Engineer: The target is a virion structural protein, possibly just one domain of it: MATKNFSSIGGFAVGSTEVLNTHYELKNISAIHMVADDFTDASNDLYITKRTTTPSDNLLRLSFDGSTNISTNSPALGHNSVVFVKGKVFGQEINNNTYVLASIYDCVVTVDTNGVPTLQGQYEQVIHEHLPGVESWTISPVAFQIGSNAYFSFDVESVSTTSTVKWIGIIDITKVTTA

The starting nanobody, numbered sequentially, is: QVQLQESGGGLVQAGGSLTLSCAVSGLTISNYNMGWFRQAPGKEREFVAAIRYNGKNIYYTDSVKGRFTISRDNAKNTVFLQMNSLKPEDTAVYYCAAASPSYYGNYDDEDDYEYWGQGTQVTVSS

Co-folded model of the target and the binder:
């Protein structure tokens, strides 16, 4: 049976939400999951995560919808895997765009047969930091479990009396799974 | 088996100092949030101090700020609580606790900590 390409003049939507437009742009995507056809034990996943911290918040974790982490809103890792993560994380004060913390990360995580992740190494480079007064904002990579499955994200805090900070993290995960 | 073993408690006069230690086996503390809690007779167990896995985020209950210092030595797999300017109201059993970062959460909520030591008694005489 010969295969044929599907073709569309007008793009694609999920319900009323446009996903691929006539300018060849992907829209409204929260994740991209890539697997090579002939190398199925390796993959690359690209995620967008977010969270908002207020002065009363302690350390909070980024997720796809900005809420408490559950299995469906967190970047997943595989059992029996070695994972390389590239992260771009920044926070901006909601009322003043001059207050920013922005950093990049390279991390290696291993996940054992029981789904227990270990952050084996990390590199951080602060790209820009301009904070109000004597405030201290933090970004930290974290590998964690929900149930018996492993996940990766970033923890953030705005140690502040006044700042509310909107955080965005782009998380690029390359993983190789072993038997 | 994960074990947390507190030591360094005892009797001390008001104004004195003690250092509590929590030696940990069966897990690597560099990947864990660590905390100290205390329980006075007839009272609920209360939060004292916490240090996050990243070593950057440290928290204290208001009544001990400026007097107590939490620290960690990842190479020795040990957490410390330096207690200075001790007061009779600091008399309690002090517990070390560990939580994986499986859930971020409140540093002061004992329900977020999954491993606990047996406690060490601190008694501050007036």
């Amino acid at each position: 049976m010969a295969t044929k390409n599907f073709s569309s003049i007008g793009g694609f939507a999920v319900g009323s939400t446009e996903v691929l437009n006539t300018h060849y742009e992907l829209k409204n995507i929260s994740a991209i999951h890539m697997v090579a056809d002939d190398f199925t034990d390796a993959s690359n996943d690209l995620y967008i995560t977010k969270r908002t911290t207020t002065p009363s918040d302690n350390l909070l974790r980024l997720s796809f919808d900005g809420s408490t982490n559950i299995s469906t809103n967190s970047p997943a890792l595989g059992h029996n895997s070695v994972v390389f993560v590239k992260g771009k994380v920044f926070g901006q004060e909601i009322n003043n765009n001059t207050y920013v913390l922005a950093s990049i990360y390279d991390c290696v995580v291993t996940v054992d047969t029981n789904g227990v992740p270990t952050l084996q190494g990390q590199y951080e480079q602060v790209i820009h930091e301009h904070l109000p007064g004597v405030e201290s904002w933090t970004i930290s990579p974290v590998a964690f479990q929900i149930g018996s499955n492993a996940y990766f994200s970033f923890d953030v805090e705005s140690v502040s009396t006044t700042s509310t900070v909107k955080w965005i993290g782009i998380i690029d995960i390359t993983k190789v799974t072993t038997a | 088996q994960v074990q947390l073993q507190e030591s360094g408690g005892g009797l001390v006069q008001a104004g004195g100092s003690l250092t509590l230690s929590c030696a940990v086996s069966g897990l690597t503390i560099s990947n864990y949030n660590m905390g100290w809690f205390r329980q006075a007779p007839g009272k609920e167990r209360e939060f004292v101090a916490a240090i996050r896995y990243n070593g950057k985020n440290i928290y204290y209950t208001d009544s001990v700020k400026g007097r107590f210092t939490i620290s960690r030595d990842n190479a020795k797999n040990t957490v410390f609580l330096q207690m200075n300017s001790l007061k009779p109201e600091d008399t309690a059993v002090y517990y070390c606790a560990a939580a994986s970062p499986s859930y971020y959460g409140n540093y002061d909520d004992e329900d977020d900590y999954e491993y606990w030591g047996q406690g060490t008694q601190v008694t501050v005489s007036s």

Analyst: All structures and binding outcomes here are computed predictions, with nothing measured in an assay.

Engineer: The first candidate pairs N54→Q with Y59→H in the binder's CDR2. N54 hydrogen-bonds to and rests against target S140, and Y59 does likewise with target E157. True or false: predicted binding falls below that of the start.

Analyst: True, by a wide margin, and no reliable pose emerges. A longer amide and a shorter ring may both miss their partners, but their effects can't be separated.

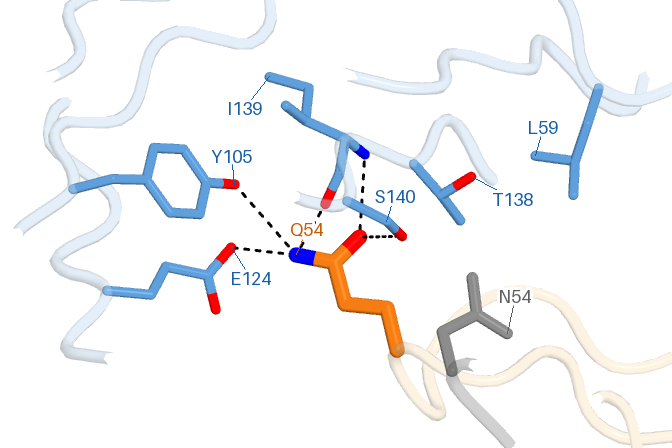
N54→Q near target S140 and E124, with the old side chain gray, the new one orange and target residues blue. These views use one predicted model apiece and draw its polar contacts as dashes; the text counts only contacts that most of the models share.

Engineer: Back to the start, then. N31 in CDR1 only grazes target T118 and L119. With N31→R, would the modelled grip be firmer?

Analyst: No, far weaker, with no dependable placement. Arginine's bulk or charge may be unwelcome, though such faint contacts don't explain the loss.

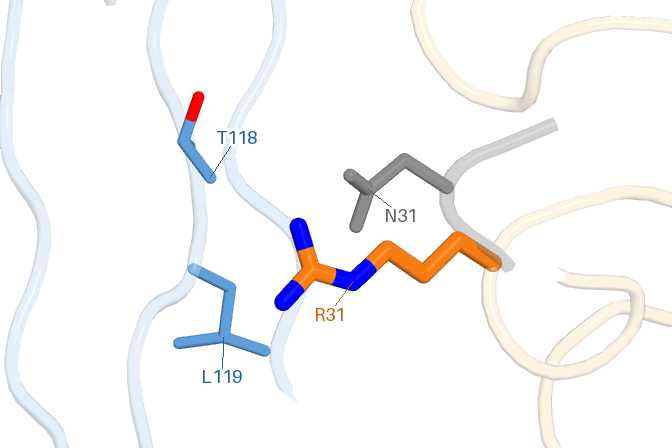
N31→R beside target T118 and L119.

Engineer: Y53 in CDR2 lies against target V142 and hydrogen-bonds to D155 and the P141 backbone. Give me a call on Y53→N: keep, cut or indifferent?

Analyst: Cut; predicted binding worsens sharply and the pose becomes uncertain. Asparagine can hydrogen-bond, but probably lacks the reach and surface to span these strand residues.

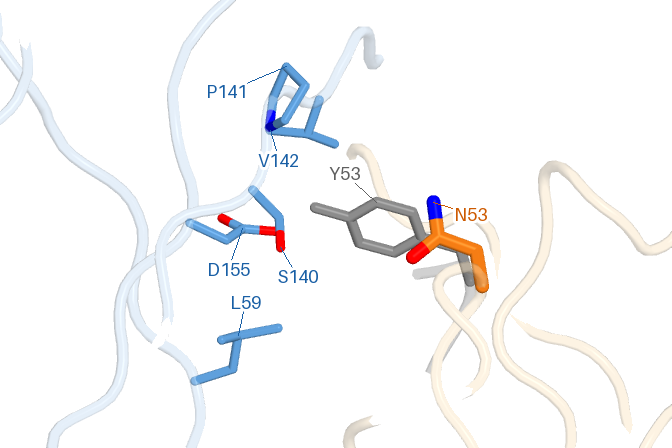
Y53→N, laid onto the earlier design's pose, near target P141, V142 and D155.

Engineer: In CDR3, Y104 hydrogen-bonds to target R51 and T68 and packs against both and L60, while N106 hydrogen-bonds to target N58. Tell me whether Y104→Q with N106→A affects binding.

Analyst: It seems to: predicted binding improves, making this the working design. Q104 settles against target R61 and N69, and A106 hardly reaches N58. Smaller side chains may let the loop seat better despite the lost hydrogen bonds, but neither substitution can take the credit alone.

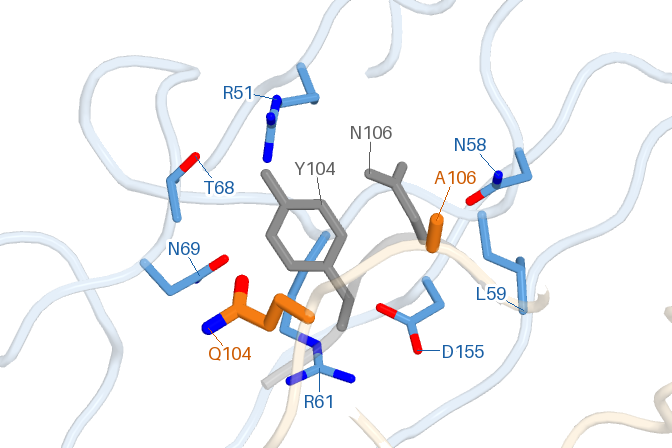
Y104→Q and N106→A among target R51, N58, R61, T68 and N69.

Engineer: N57 in CDR2 leans on target L59 and hydrogen-bonds to T138 and E157. Which way does N57→D shift affinity?

Analyst: Steeply downward in the prediction, leaving no trustworthy pose. Aspartate likely hurts by replacing a hydrogen-bond donor with a negative charge beside acidic E157.

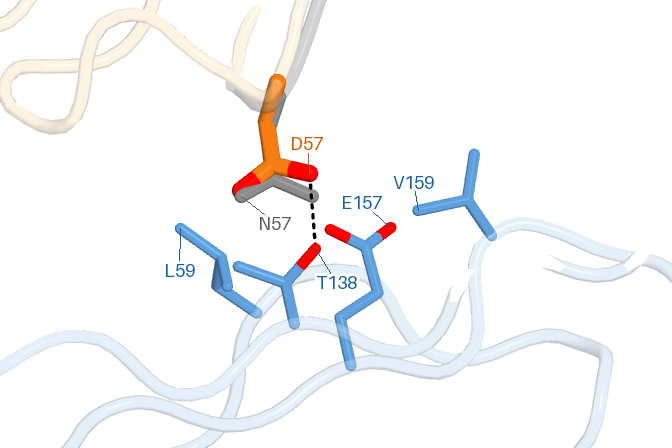
N57→D near target L59, T138 and E157.

Engineer: P101 in CDR3 touches target V142, and its backbone hydrogen-bonds to R61. Claim: the P101→I candidate and the working design bind about equally.

Analyst: False; it is predicted to bind better and becomes the working design. I101 keeps both contacts and adds target F144, while binder K56 gains a hydrogen bond to the target's I139 backbone. Isoleucine may suit that hydrophobic patch, or removing proline may relax the loop.

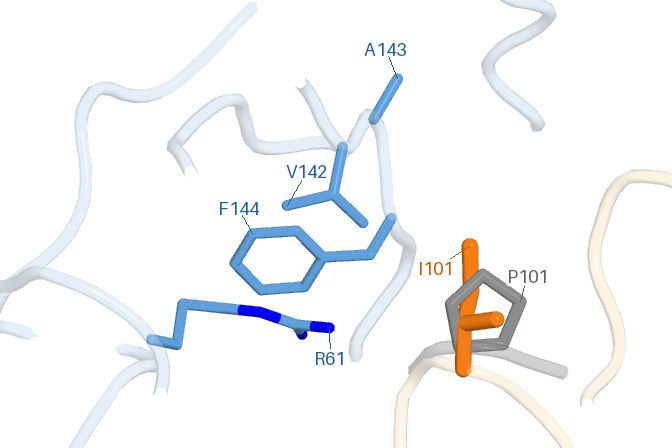
P101→I beside target R61, V142 and F144.

Engineer: By now, binder Q104 only brushes target L59, L60, R61 and D155. True or false: Q104→N weakens predicted binding.

Analyst: False; the modelled binding improves, and N104 is carried forward. It packs against L59 and hydrogen-bonds to that residue's backbone and to D155. The shorter amide seems well sized to bridge the target's loop and strand. Binder S102 also gains a backbone hydrogen bond to target R61, although I101 loses its F144 contact.

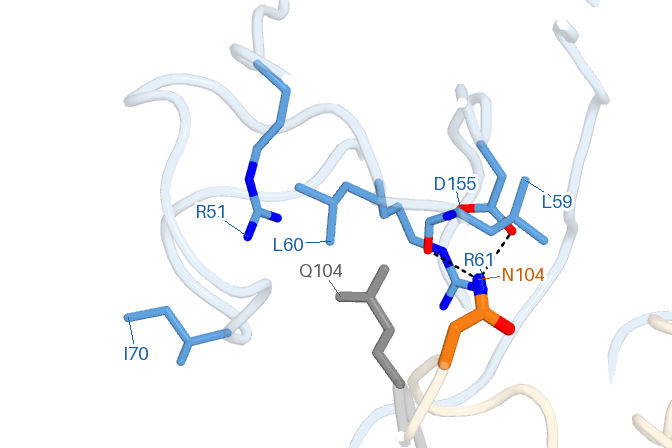
Q104→N among target L59, L60, R61 and D155.

Engineer: Y107 in CDR3 rests on target N58. Would Y107→S hold the target more firmly?

Analyst: No, less firmly, by the prediction. Serine makes a hydrogen bond to N58, but binder K56 loses its bond to I139 and binder N104 its packing on L59. The ring's bulk may help steady the wider interface.

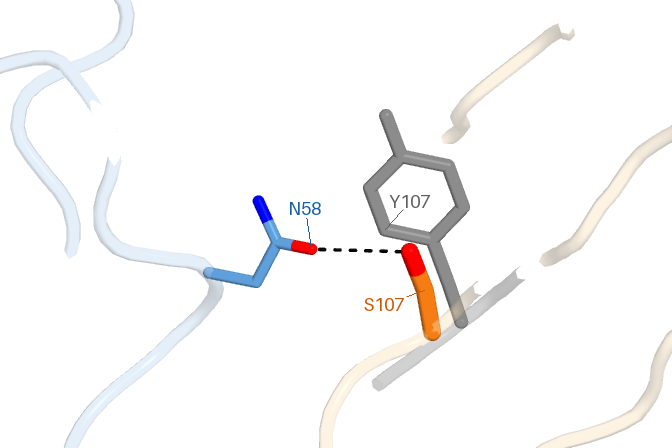
Y107→S beside target N58.

Engineer: Next, N57→D comes with S102→K. Binder N57 bonds to target T138 and E157 and touches L59 and T138. Binder S102 hydrogen-bonds to the target's Q145 backbone and, through its own backbone, to R61. What's your call?

Analyst: Cut; predicted binding worsens. D57 keeps T138 but sits near the like charge of E157, which fits the earlier suspicion of repulsion. K102 keeps R61 and touches target I146, but loses the Q145 bond. Either substitution could contribute.

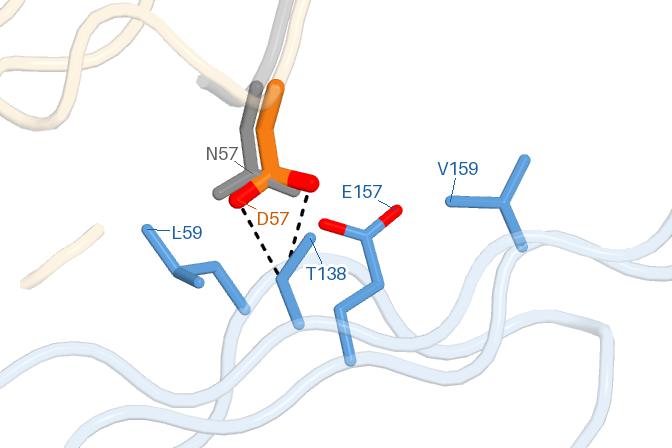
N57→D near target T138, E157 and V159.

Engineer: Binder N104 bridges target L59 and D155. Does N104→S make a difference?

Analyst: It appears to: computed binding weakens. Serine retains the bond to the L59 backbone but loses the packing there and the D155 bond, and binder N57 stops packing on target T138. Serine is probably too short to bridge the gap.

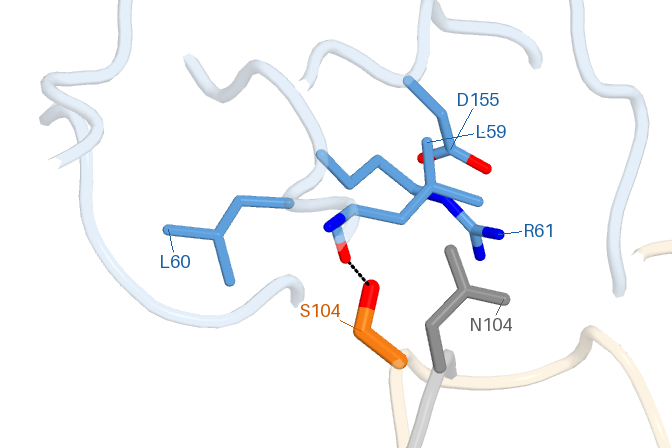
N104→S near target L59 and D155.

Engineer: Binder Y53 now packs against target V142 and D155 and hydrogen-bonds to the latter. Predict the direction of affinity for Y53→V.

Analyst: Downward, with a large predicted drop. Valine makes no lasting target contact, and binder Y59 and N104 lose their packing on target N58 and L59, respectively. A small hydrophobic group apparently can't replace the long ring and its hydroxyl.

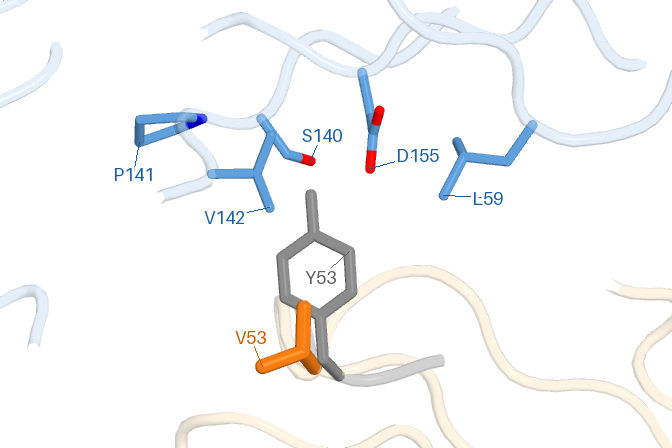
Y53→V near target V142 and D155.

Engineer: Binder Y59 lies against target N58 and E157 and hydrogen-bonds to E157. Claim: Y59→F leaves binding about the same.

Analyst: False; predicted binding is worse. Phenylalanine only skims both residues. Since it lacks just the hydroxyl, the bond to E157 likely matters and may also hold the ring in place.

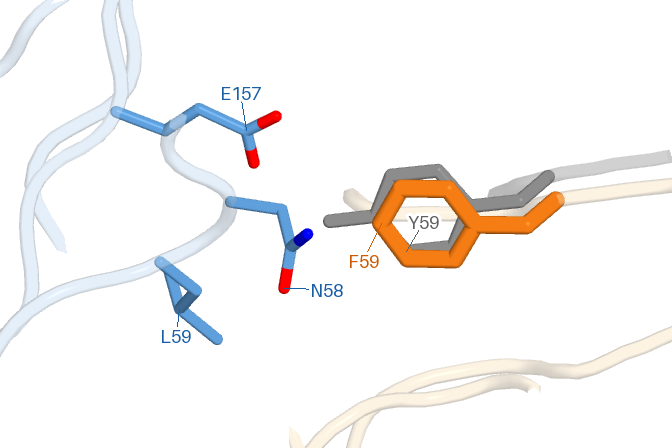
Y59→F beside target N58 and E157.

Engineer: Consider Y53→P, replacing the tyrosine that contacts target V142 and D155. True or false: it binds less well than the working design.

Analyst: True, far less well in the prediction, with no credible pose. Like asparagine and valine, proline lacks tyrosine's reach, and it may also distort CDR2.

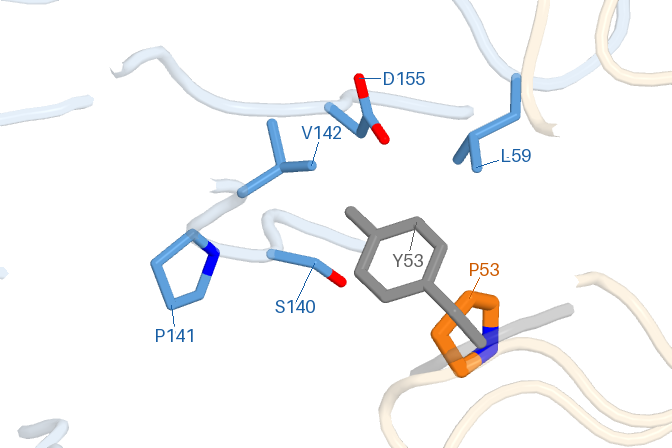
Y53→P near target P141, V142 and D155.

Engineer: R52 in CDR2 packs against target L59, and binder I101 now holds only its backbone bond to target R61. Would R52→I with I101→M tighten the hold?

Analyst: No, the modelled hold is much looser. I52 scarcely meets L59, while M101 keeps R61 and touches V142. Elsewhere, the binder loses the K56 bond to I139, the S102 bond to R61 and the Y59 packing on N58. The pair may shift both loops, but the blame can't be divided.

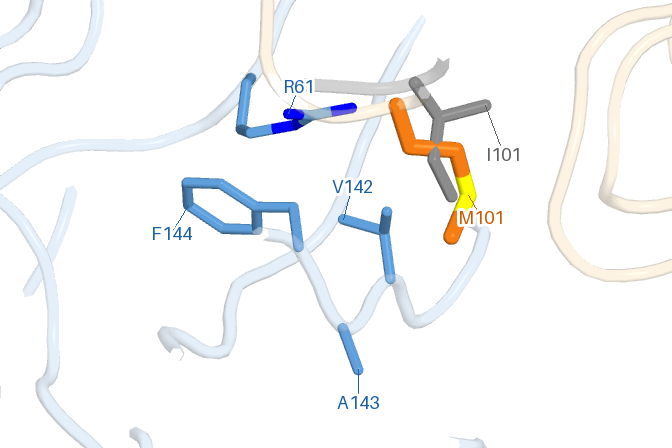
I101→M near target R61, V142 and F144.

Engineer: Binder S102 bonds to target R61 and the Q145 backbone. Keep, cut or indifferent on S102→Y?

Analyst: Cut; predicted binding declines. Tyrosine keeps the backbone bond to R61 and packs on F144 and Q145, but loses the Q145 hydrogen bond, as lysine does. That bond seems worth more than added bulk.

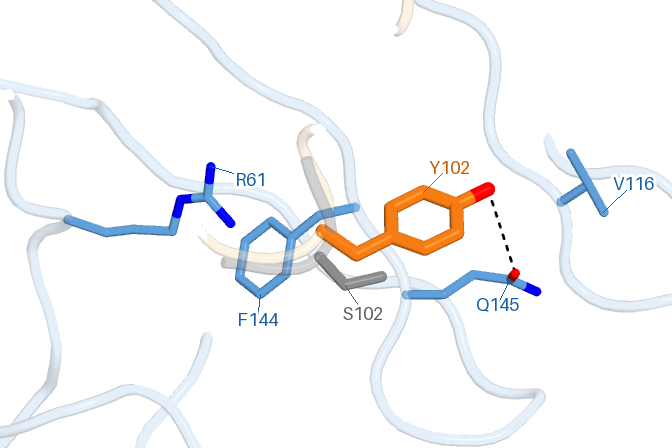
S102→Y beside target R61, F144 and Q145.

Engineer: Which design comes out best overall?

Analyst: The one carrying P101→I, Y104→N and N106→A. It is predicted to bind far better than the start, with a confidently modelled interface: QVQLQESGGGLVQAGGSLTLSCAVSGLTISNYNMGWFRQAPGKEREFVAAIRYNGKNIYYTDSVKGRFTISRDNAKNTVFLQMNSLKPEDTAVYYCAAASISYNGAYDDEDDYEYWGQGTQVTVSS

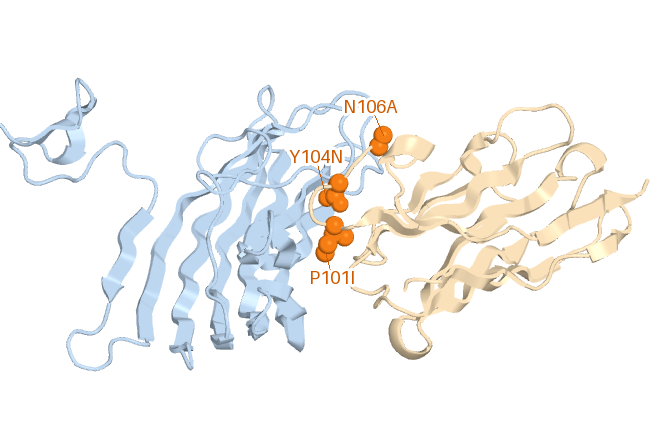
The final complex, with the target pale blue, the binder pale orange and side chains that differ from the start as orange spheres.

Engineer: What does this target want from a binder?

Analyst: The predictions favor a CDR2 that offers hydrogen-bond donors to the target's acidic strand residues: Y53 for D155, and N57 and Y59 for E157. Around them, binder R52 rests on target L59, N54 bonds to S140, and K56 forms a salt bridge with E124, though none of these three is varied alone.

In CDR3, they favor isoleucine over proline at 101, a small serine at 102 for the target's Q145 backbone, asparagine at 104 bridging L59 and D155, and tyrosine at 107 against N58. Alanine at 106 is compatible, but its own contribution is unknown.

They argue against shrinking Y53, Y107 or N104, removing the Y59 hydroxyl, putting an acid at 57, enlarging 102, or placing arginine at 31.